Client: What surface of the target does this nanobody cover?

Consultant: A patch of helices and loops on nitrous oxide reductase from Chitinophagaceae. Every structure and binding outcome here is a prediction, with no measurement behind it.

Client: The target sequence, possibly a single domain, is: MRYIALLIAAIYLMGCKSEFEPITYGKDPCEHCKMTIVDKRFACELLTEKGKPYKFDDLGCLLQWLKQNSNAGKNARLFIANYAAPDDKFLDAYQAKYIHSETLHTPMNGNYAAFESNAAAQDVAAQLQSNILTWNDLK

The starting nanobody, numbered sequentially, is: EVQLVESGGGQVETGGSLRLSCQASGSISSILLMAWFRQRPGKEREFVATILSRSGITTYGSSVKGRFTISRDNAKSTVYLQMNSLKPEDTAVYYCYALRPRPDSWGQGTQVTVSS

In silico complex, binder last:
Amino acid sequence: MRYIALLIAAIYLMGCKSEFEPITYGKDPCEHCKMTIVDKRFACELLTEKGKPYKFDDLGCLLQWLKQNSNAGKNARLFIANYAAPDDKFLDAYQAKYIHSETLHTPMNGNYAAFESNAAAQDVAAQLQSNILTWNDLK
Amino acid sequence: EVQLVESGGGQVETGGSLRLSCQASGSISSILLMAWFRQRPGKEREFVATILSRSGITTYGSSVKGRFTISRDNAKSTVYLQMNSLKPEDTAVYYCYALRPRPDSWGQGTQVTVSS
Repeated sequence: MRYIALLIAAIYLMGCKSEFEPITYGKDPCEHCKMTIVDKRFACELLTEKGKPYKFDDLGCLLQWLKQNSNAGKNARLFIANYAAPDDKFLDAYQAKYIHSETLHTPMNGNYAAFESNAAAQDVAAQLQSNILTWNDLK
Repeated sequence: EVQLVESGGGQVETGGSLRLSCQASGSISSILLMAWFRQRPGKEREFVATILSRSGITTYGSSVKGRFTISRDNAKSTVYLQMNSLKPEDTAVYYCYALRPRPDSWGQGTQVTVSS
């Protein structure tokens, strides 16, 4: 009886946890710049440790927001669109590979694009004459 | 500017095959990748497959992996989607897509209907 009650309580706690919230393009605003998120290639989302979602139209906005909201960023899960498959599932931003190029013309001029693999990043980096970056390089 | 023209859609029975084609024209040297997306009835547009312009590396959506193959013929500036083992849930409008730094391009779409 007590173990069943503990299991039910654990299920309730997990059920209150928010998962990745899909972005409604053309409707959802960027948390930082307040502009409507329209470009699927560059969108990102942060889930706080407590599961609250924050949405961004540009990695530059996410990075700036994190500097201004360090408490909310603590132990956060970060997701970013895959430039090579922009309508597919979002990438784990900590594991993604990045390029930075002015030719990307991102919504707020952060000018980063994210890729699932080094090989995919290399293909585009070569065409844009850019270098491959990791999450740790974005600081 | 890039123009994209899809063809090859139609009606096919469950388990059947179709081959979609997408011919690109215009400023095709600026294309970073070509892709197929689809929009099933009452659903949002979803990713199907990508092929990178330089390396030819391909990526597939989980619902089509192992059944669909994206390929290209550079001489014809054409990308193909070979769809095998078709299911009723593959019924959708299929869109060709060309990714460029700016602007990207969409085709008009081609209907695929898979009957029971």

In CDR2, L52 rests against target A120 and D123; in CDR3, R102 meets target H105. Indicate whether L52R/R102Y raises, lowers or preserves predicted binding.

Consultant: It lowers it sharply, leaving no dependable pose. Arginine may be too long and polar for the leucine's place, even beside an aspartate, but either mutation could be responsible.

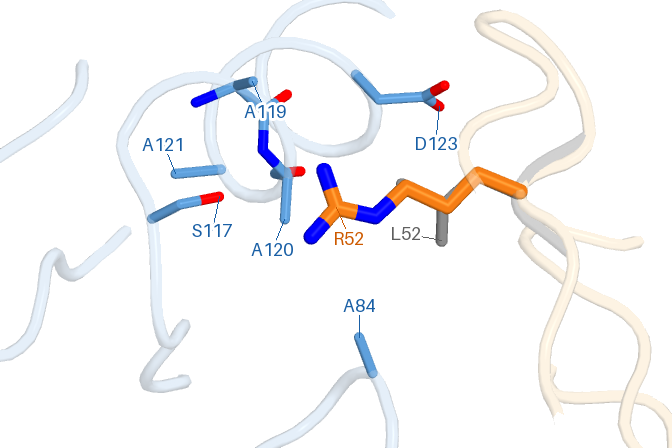
L52R laid onto the earlier pose near target A120 and D123, with old side chains gray, new ones orange and target residues blue. The close-ups each come from a single predicted structure, whose polar contacts are dashed; some don't hold up in repeat predictions, and the text doesn't count them.

Client: CDR1's L32 contacts target Y83 and Q127, and CDR2's R54 contacts target A126 and Q127. Might L32V/R54K be expected to bind more poorly?

Consultant: Yes, much poorer binding is expected, and the pose is uncertain. Lysine keeps the charge, while valine shortens a hydrophobic contact, so I tentatively suspect the valine.

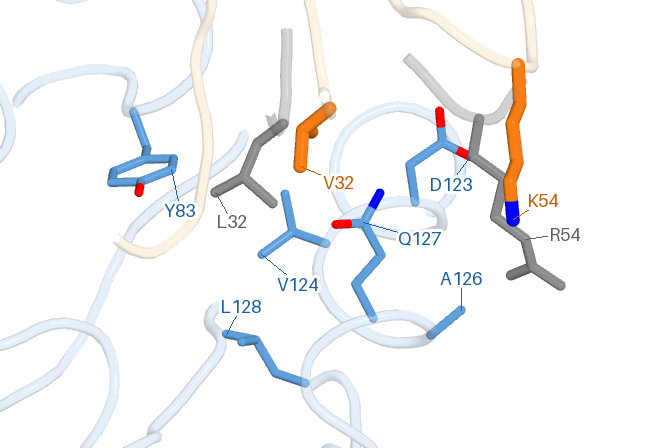
L32V/R54K with target Y83, A126 and Q127.

Client: L32Y/G56E changes the same leucine and a CDR2 glycine that grazes target D123. Categorise it: affinity-enhancing, affinity-reducing or affinity-neutral.

Consultant: Strongly affinity-reducing, by prediction, with no reliable placement. Tyrosine could crowd the leucine's site, and glutamate could repel the target's aspartate.

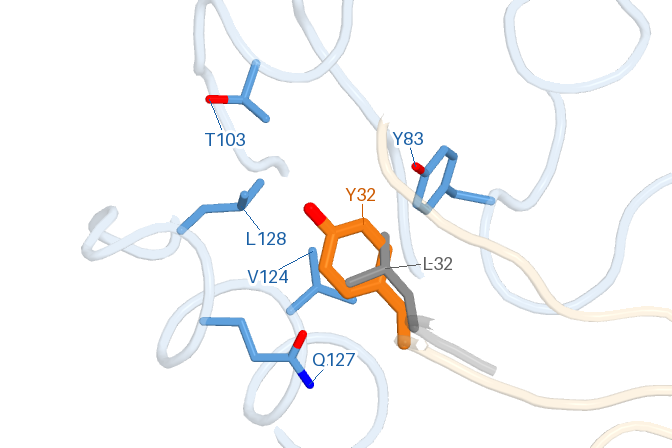
L32Y with target Y83, V124, Q127 and L128.

Client: L32F/R54Y puts rings at both positions that lean on target Q127. Is predicted binding better, or not?

Consultant: It's worse, though less drastically than with the previous variants. The pose is again unresolved, so I can only infer that a rigid ring fits poorly at one or both sites.

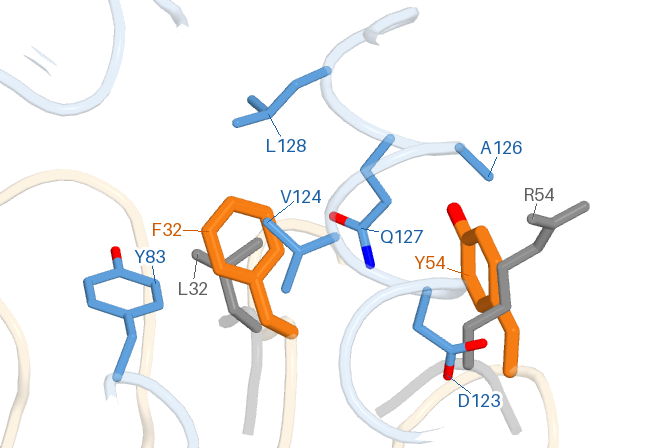
L32F/R54Y with target Y83, A126 and Q127.

Client: S53 in CDR2 only brushes target D123 and Q127. Predict the direction in which S53D shifts affinity.

Consultant: Neither direction; affinity is likely about the same. Aspartate stays just as peripheral, perhaps why its charge is tolerated. Binder Y97 gains contact with target P86, while binder F47, S55 and L99 lose packing against target D87, D123 and R41, respectively. The starting design remains the template.

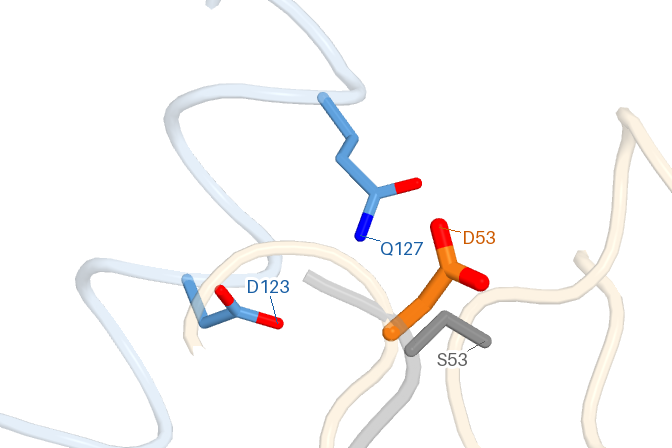
S53D with target D123 and Q127.

Client: L32V/L52I alters the leucine against target Y83 and Q127 and the one against target A120 and D123. Does it raise, lower or preserve predicted binding?

Consultant: It lowers it greatly, and no credible pose emerges. Both replacements are hydrophobic but branch closer to the backbone, which suggests that shape matters at one site at least.

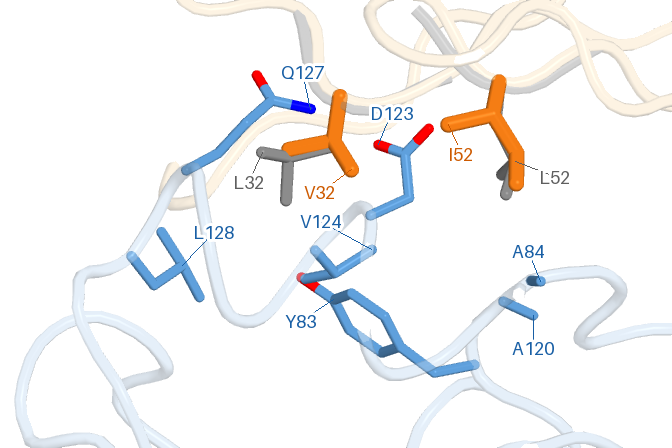
L32V/L52I laid onto the earlier pose, with target Y83, A120, D123 and Q127.

Client: L33 in CDR1 touches target A84, and L99 in CDR3 touches target R41 and Y83. Might L33Y/L99I be expected to bind more poorly?

Consultant: No; it should bind better, and it becomes the template. Y33 lies against target Y83 and A84 and hydrogen-bonds to the Y83 backbone. I99 keeps the R41 contact, and binder L32 now also reaches target V124 and L128. Tyrosine's ring and hydroxyl plausibly suit this loop, though the two mutations share the credit.

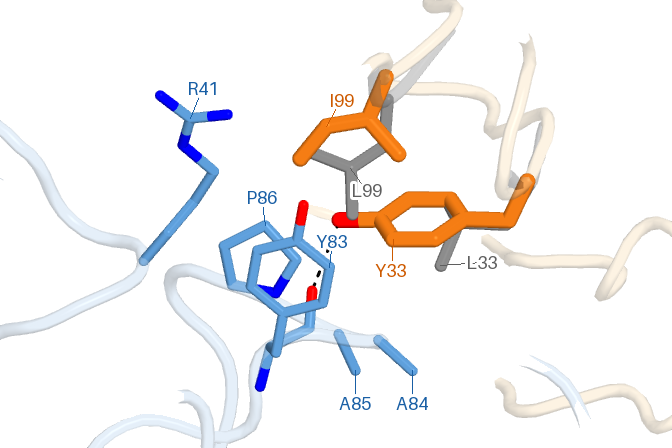
L33Y/L99I with target R41, Y83 and A84.

Client: CDR2's S55 hydrogen-bonds to target D123 through both side chain and backbone, while CDR3's D104 skims target R41. How would you categorise S55G/D104N?

Consultant: As heavily affinity-reducing in the prediction, without a trustworthy pose. Glycine removes a bonding hydroxyl and asparagine removes a negative charge near the target's arginine; either loss could matter.

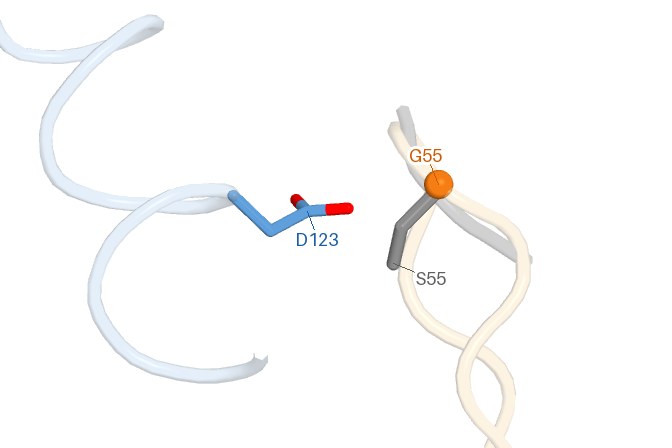
S55G laid onto the earlier pose beside target D123.

Client: I31 in CDR1 lightly touches target Q127, and Y33 holds target Y83 and A84. Is predicted binding better after I31P/Y33N?

Consultant: No, it's far worse, and the placement is uncertain. Asparagine lacks tyrosine's reach and broad face, and proline may distort the loop leading into binder L32.

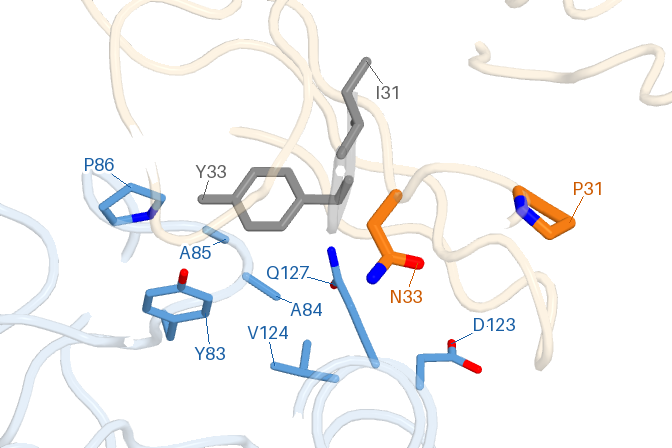
I31P/Y33N with target Y83, A84 and Q127.

Client: P103 in CDR3 has no persistent contact with the target. Which way does P103T shift affinity?

Consultant: Upward; affinity likely rises, and this is the new template. The threonine makes no lasting contact either, but binder P101 moves from target T103 to target L128. Removing a proline may let CDR3 settle differently, though the contacts alone don't explain the gain.

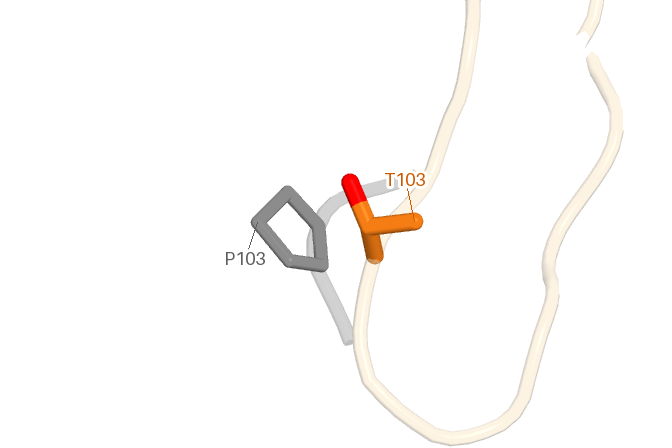
P103T, with no target residue close enough to draw.

Client: In this template, CDR3's R100 has no stable target contact. Indicate whether R100G raises, lowers or preserves predicted binding.

Consultant: It lowers it severely. Glycine just grazes target Y83, and binder S53 gains a hydrogen bond to target Q127, neither of which accounts for the drop. Glycine may leave the loop too flexible.

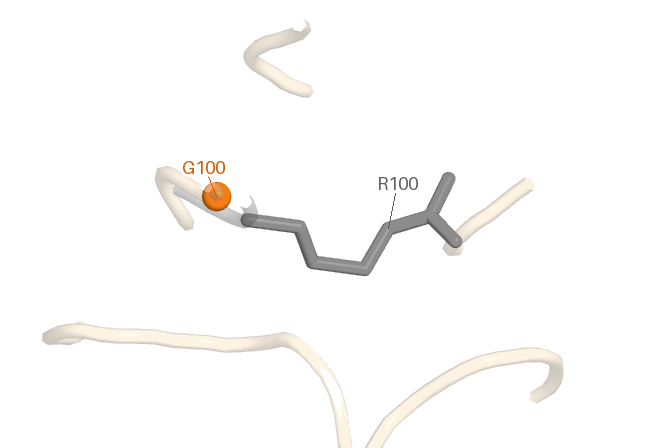
R100G, with no target residue near enough to show.

Client: L32 now contacts target Y83, V124, Q127 and L128, and Y33 bonds to the target's Y83 backbone. Might L32I/Y33W be expected to bind more poorly?

Consultant: Yes, poorer binding is expected. I32 retains only V124. W33 covers target Y83, A84 and P86 but loses the hydrogen bond, and binder R54 loses its backbone bond to target D123. The larger ring apparently cannot make up for those losses.

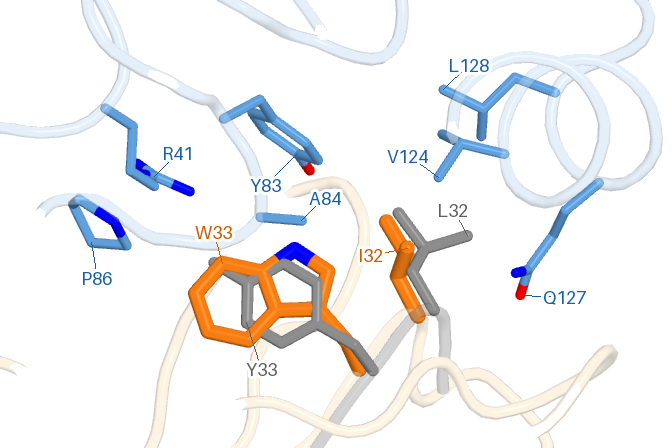
L32I/Y33W with target Y83, A84, P86 and V124.

Client: I99 sits against target R41 and Y83, and R102 touches and hydrogen-bonds to target H105. Is I99V/R102T affinity-enhancing, reducing or neutral?

Consultant: Affinity-enhancing, as modelled, so it becomes the template. V99 keeps only Y83, and T102 touches H105 without the hydrogen bond. Fewer contacts don't explain an improvement; smaller side chains may seat CDR3 more comfortably, but neither mutation is isolated.

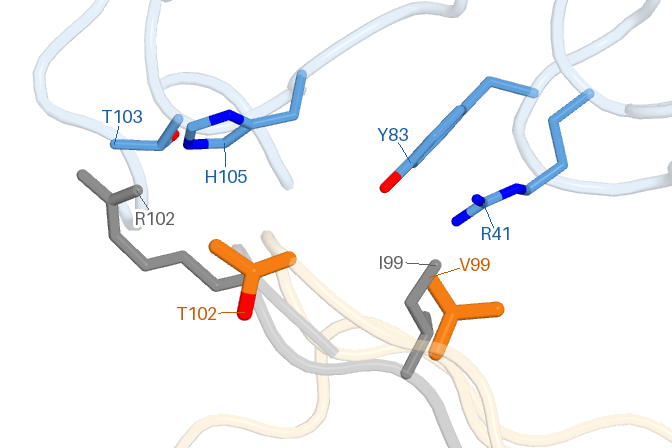
I99V/R102T with target R41, Y83 and H105.

Client: V99 rests on target Y83, and D104 lies at the edge of target R41. Is predicted binding better after V99L/D104W, or not?

Consultant: It's much worse, with no convincing pose. The starting design accommodates leucine at 99, so suspicion falls more on replacing a small acid with bulky tryptophan, although the loop has changed since then.

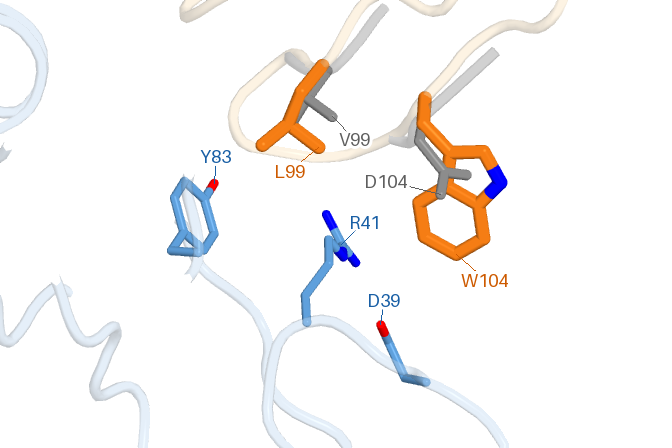
V99L/D104W with target D39, R41 and Y83.

Client: R54 lies along target D123, A126 and Q127, with a backbone hydrogen bond to D123. Predict the direction in which R54K shifts affinity.

Consultant: Neither direction; affinity is likely about unchanged, and the template stays. Lysine packs against only Q127 but keeps the backbone bond, so arginine's tip seems dispensable. That also points toward L32V in the earlier L32V/R54K variant, albeit on a different template.

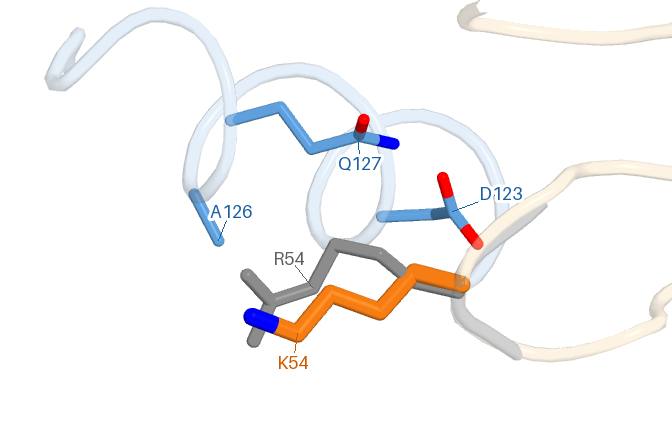
R54K with target D123, A126 and Q127.

Client: Which design is best overall?

Consultant: The one carrying L33Y/L99V/R102T/P103T. It is predicted to bind far better than the start, with a confidently modelled interface.

Its sequence is: EVQLVESGGGQVETGGSLRLSCQASGSISSILYMAWFRQRPGKEREFVATILSRSGITTYGSSVKGRFTISRDNAKSTVYLQMNSLKPEDTAVYYCYAVRPTTDSWGQGTQVTVSS

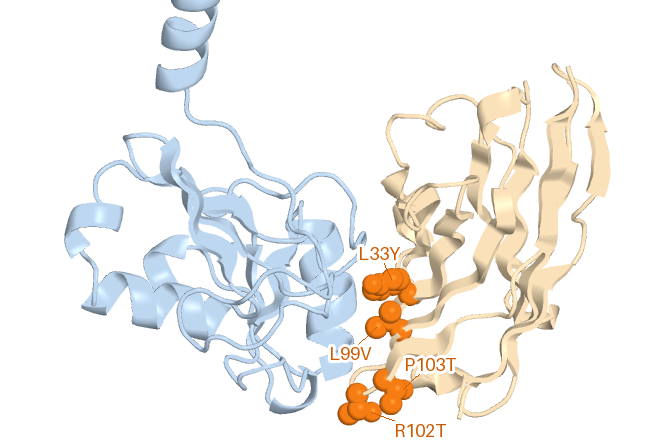
The final complex, with the target pale blue, the binder pale orange and side chains that differ from the start as orange spheres.

Client: What does this target want from a binder?

Consultant: The predictions favor leucine at binder 32, against target Y83, V124 and Q127, and tyrosine at 33, offering a ring and a hydrogen bond to the Y83 backbone. Binder T50 bonds to the target's A84 backbone, while framework F37 and F47 cover target A85, P86 and D88.

Along the target's helix, binder L52 and I57 supply hydrophobic contact at A120 and A119. Target D123 takes hydrogen bonds from binder S55 and the backbone of 54, where arginine or lysine serves. In CDR3, the predictions favor compact V99 against target Y83, P101 against target T103 and L128, T102 against target H105, and threonine over proline at binder 103.

Avoid glycine at binder 100. Be wary of replacing binder L32, L52, Y33, S55 or D104: every such variant is predicted to bind worse, though each carries a second mutation that may share the blame.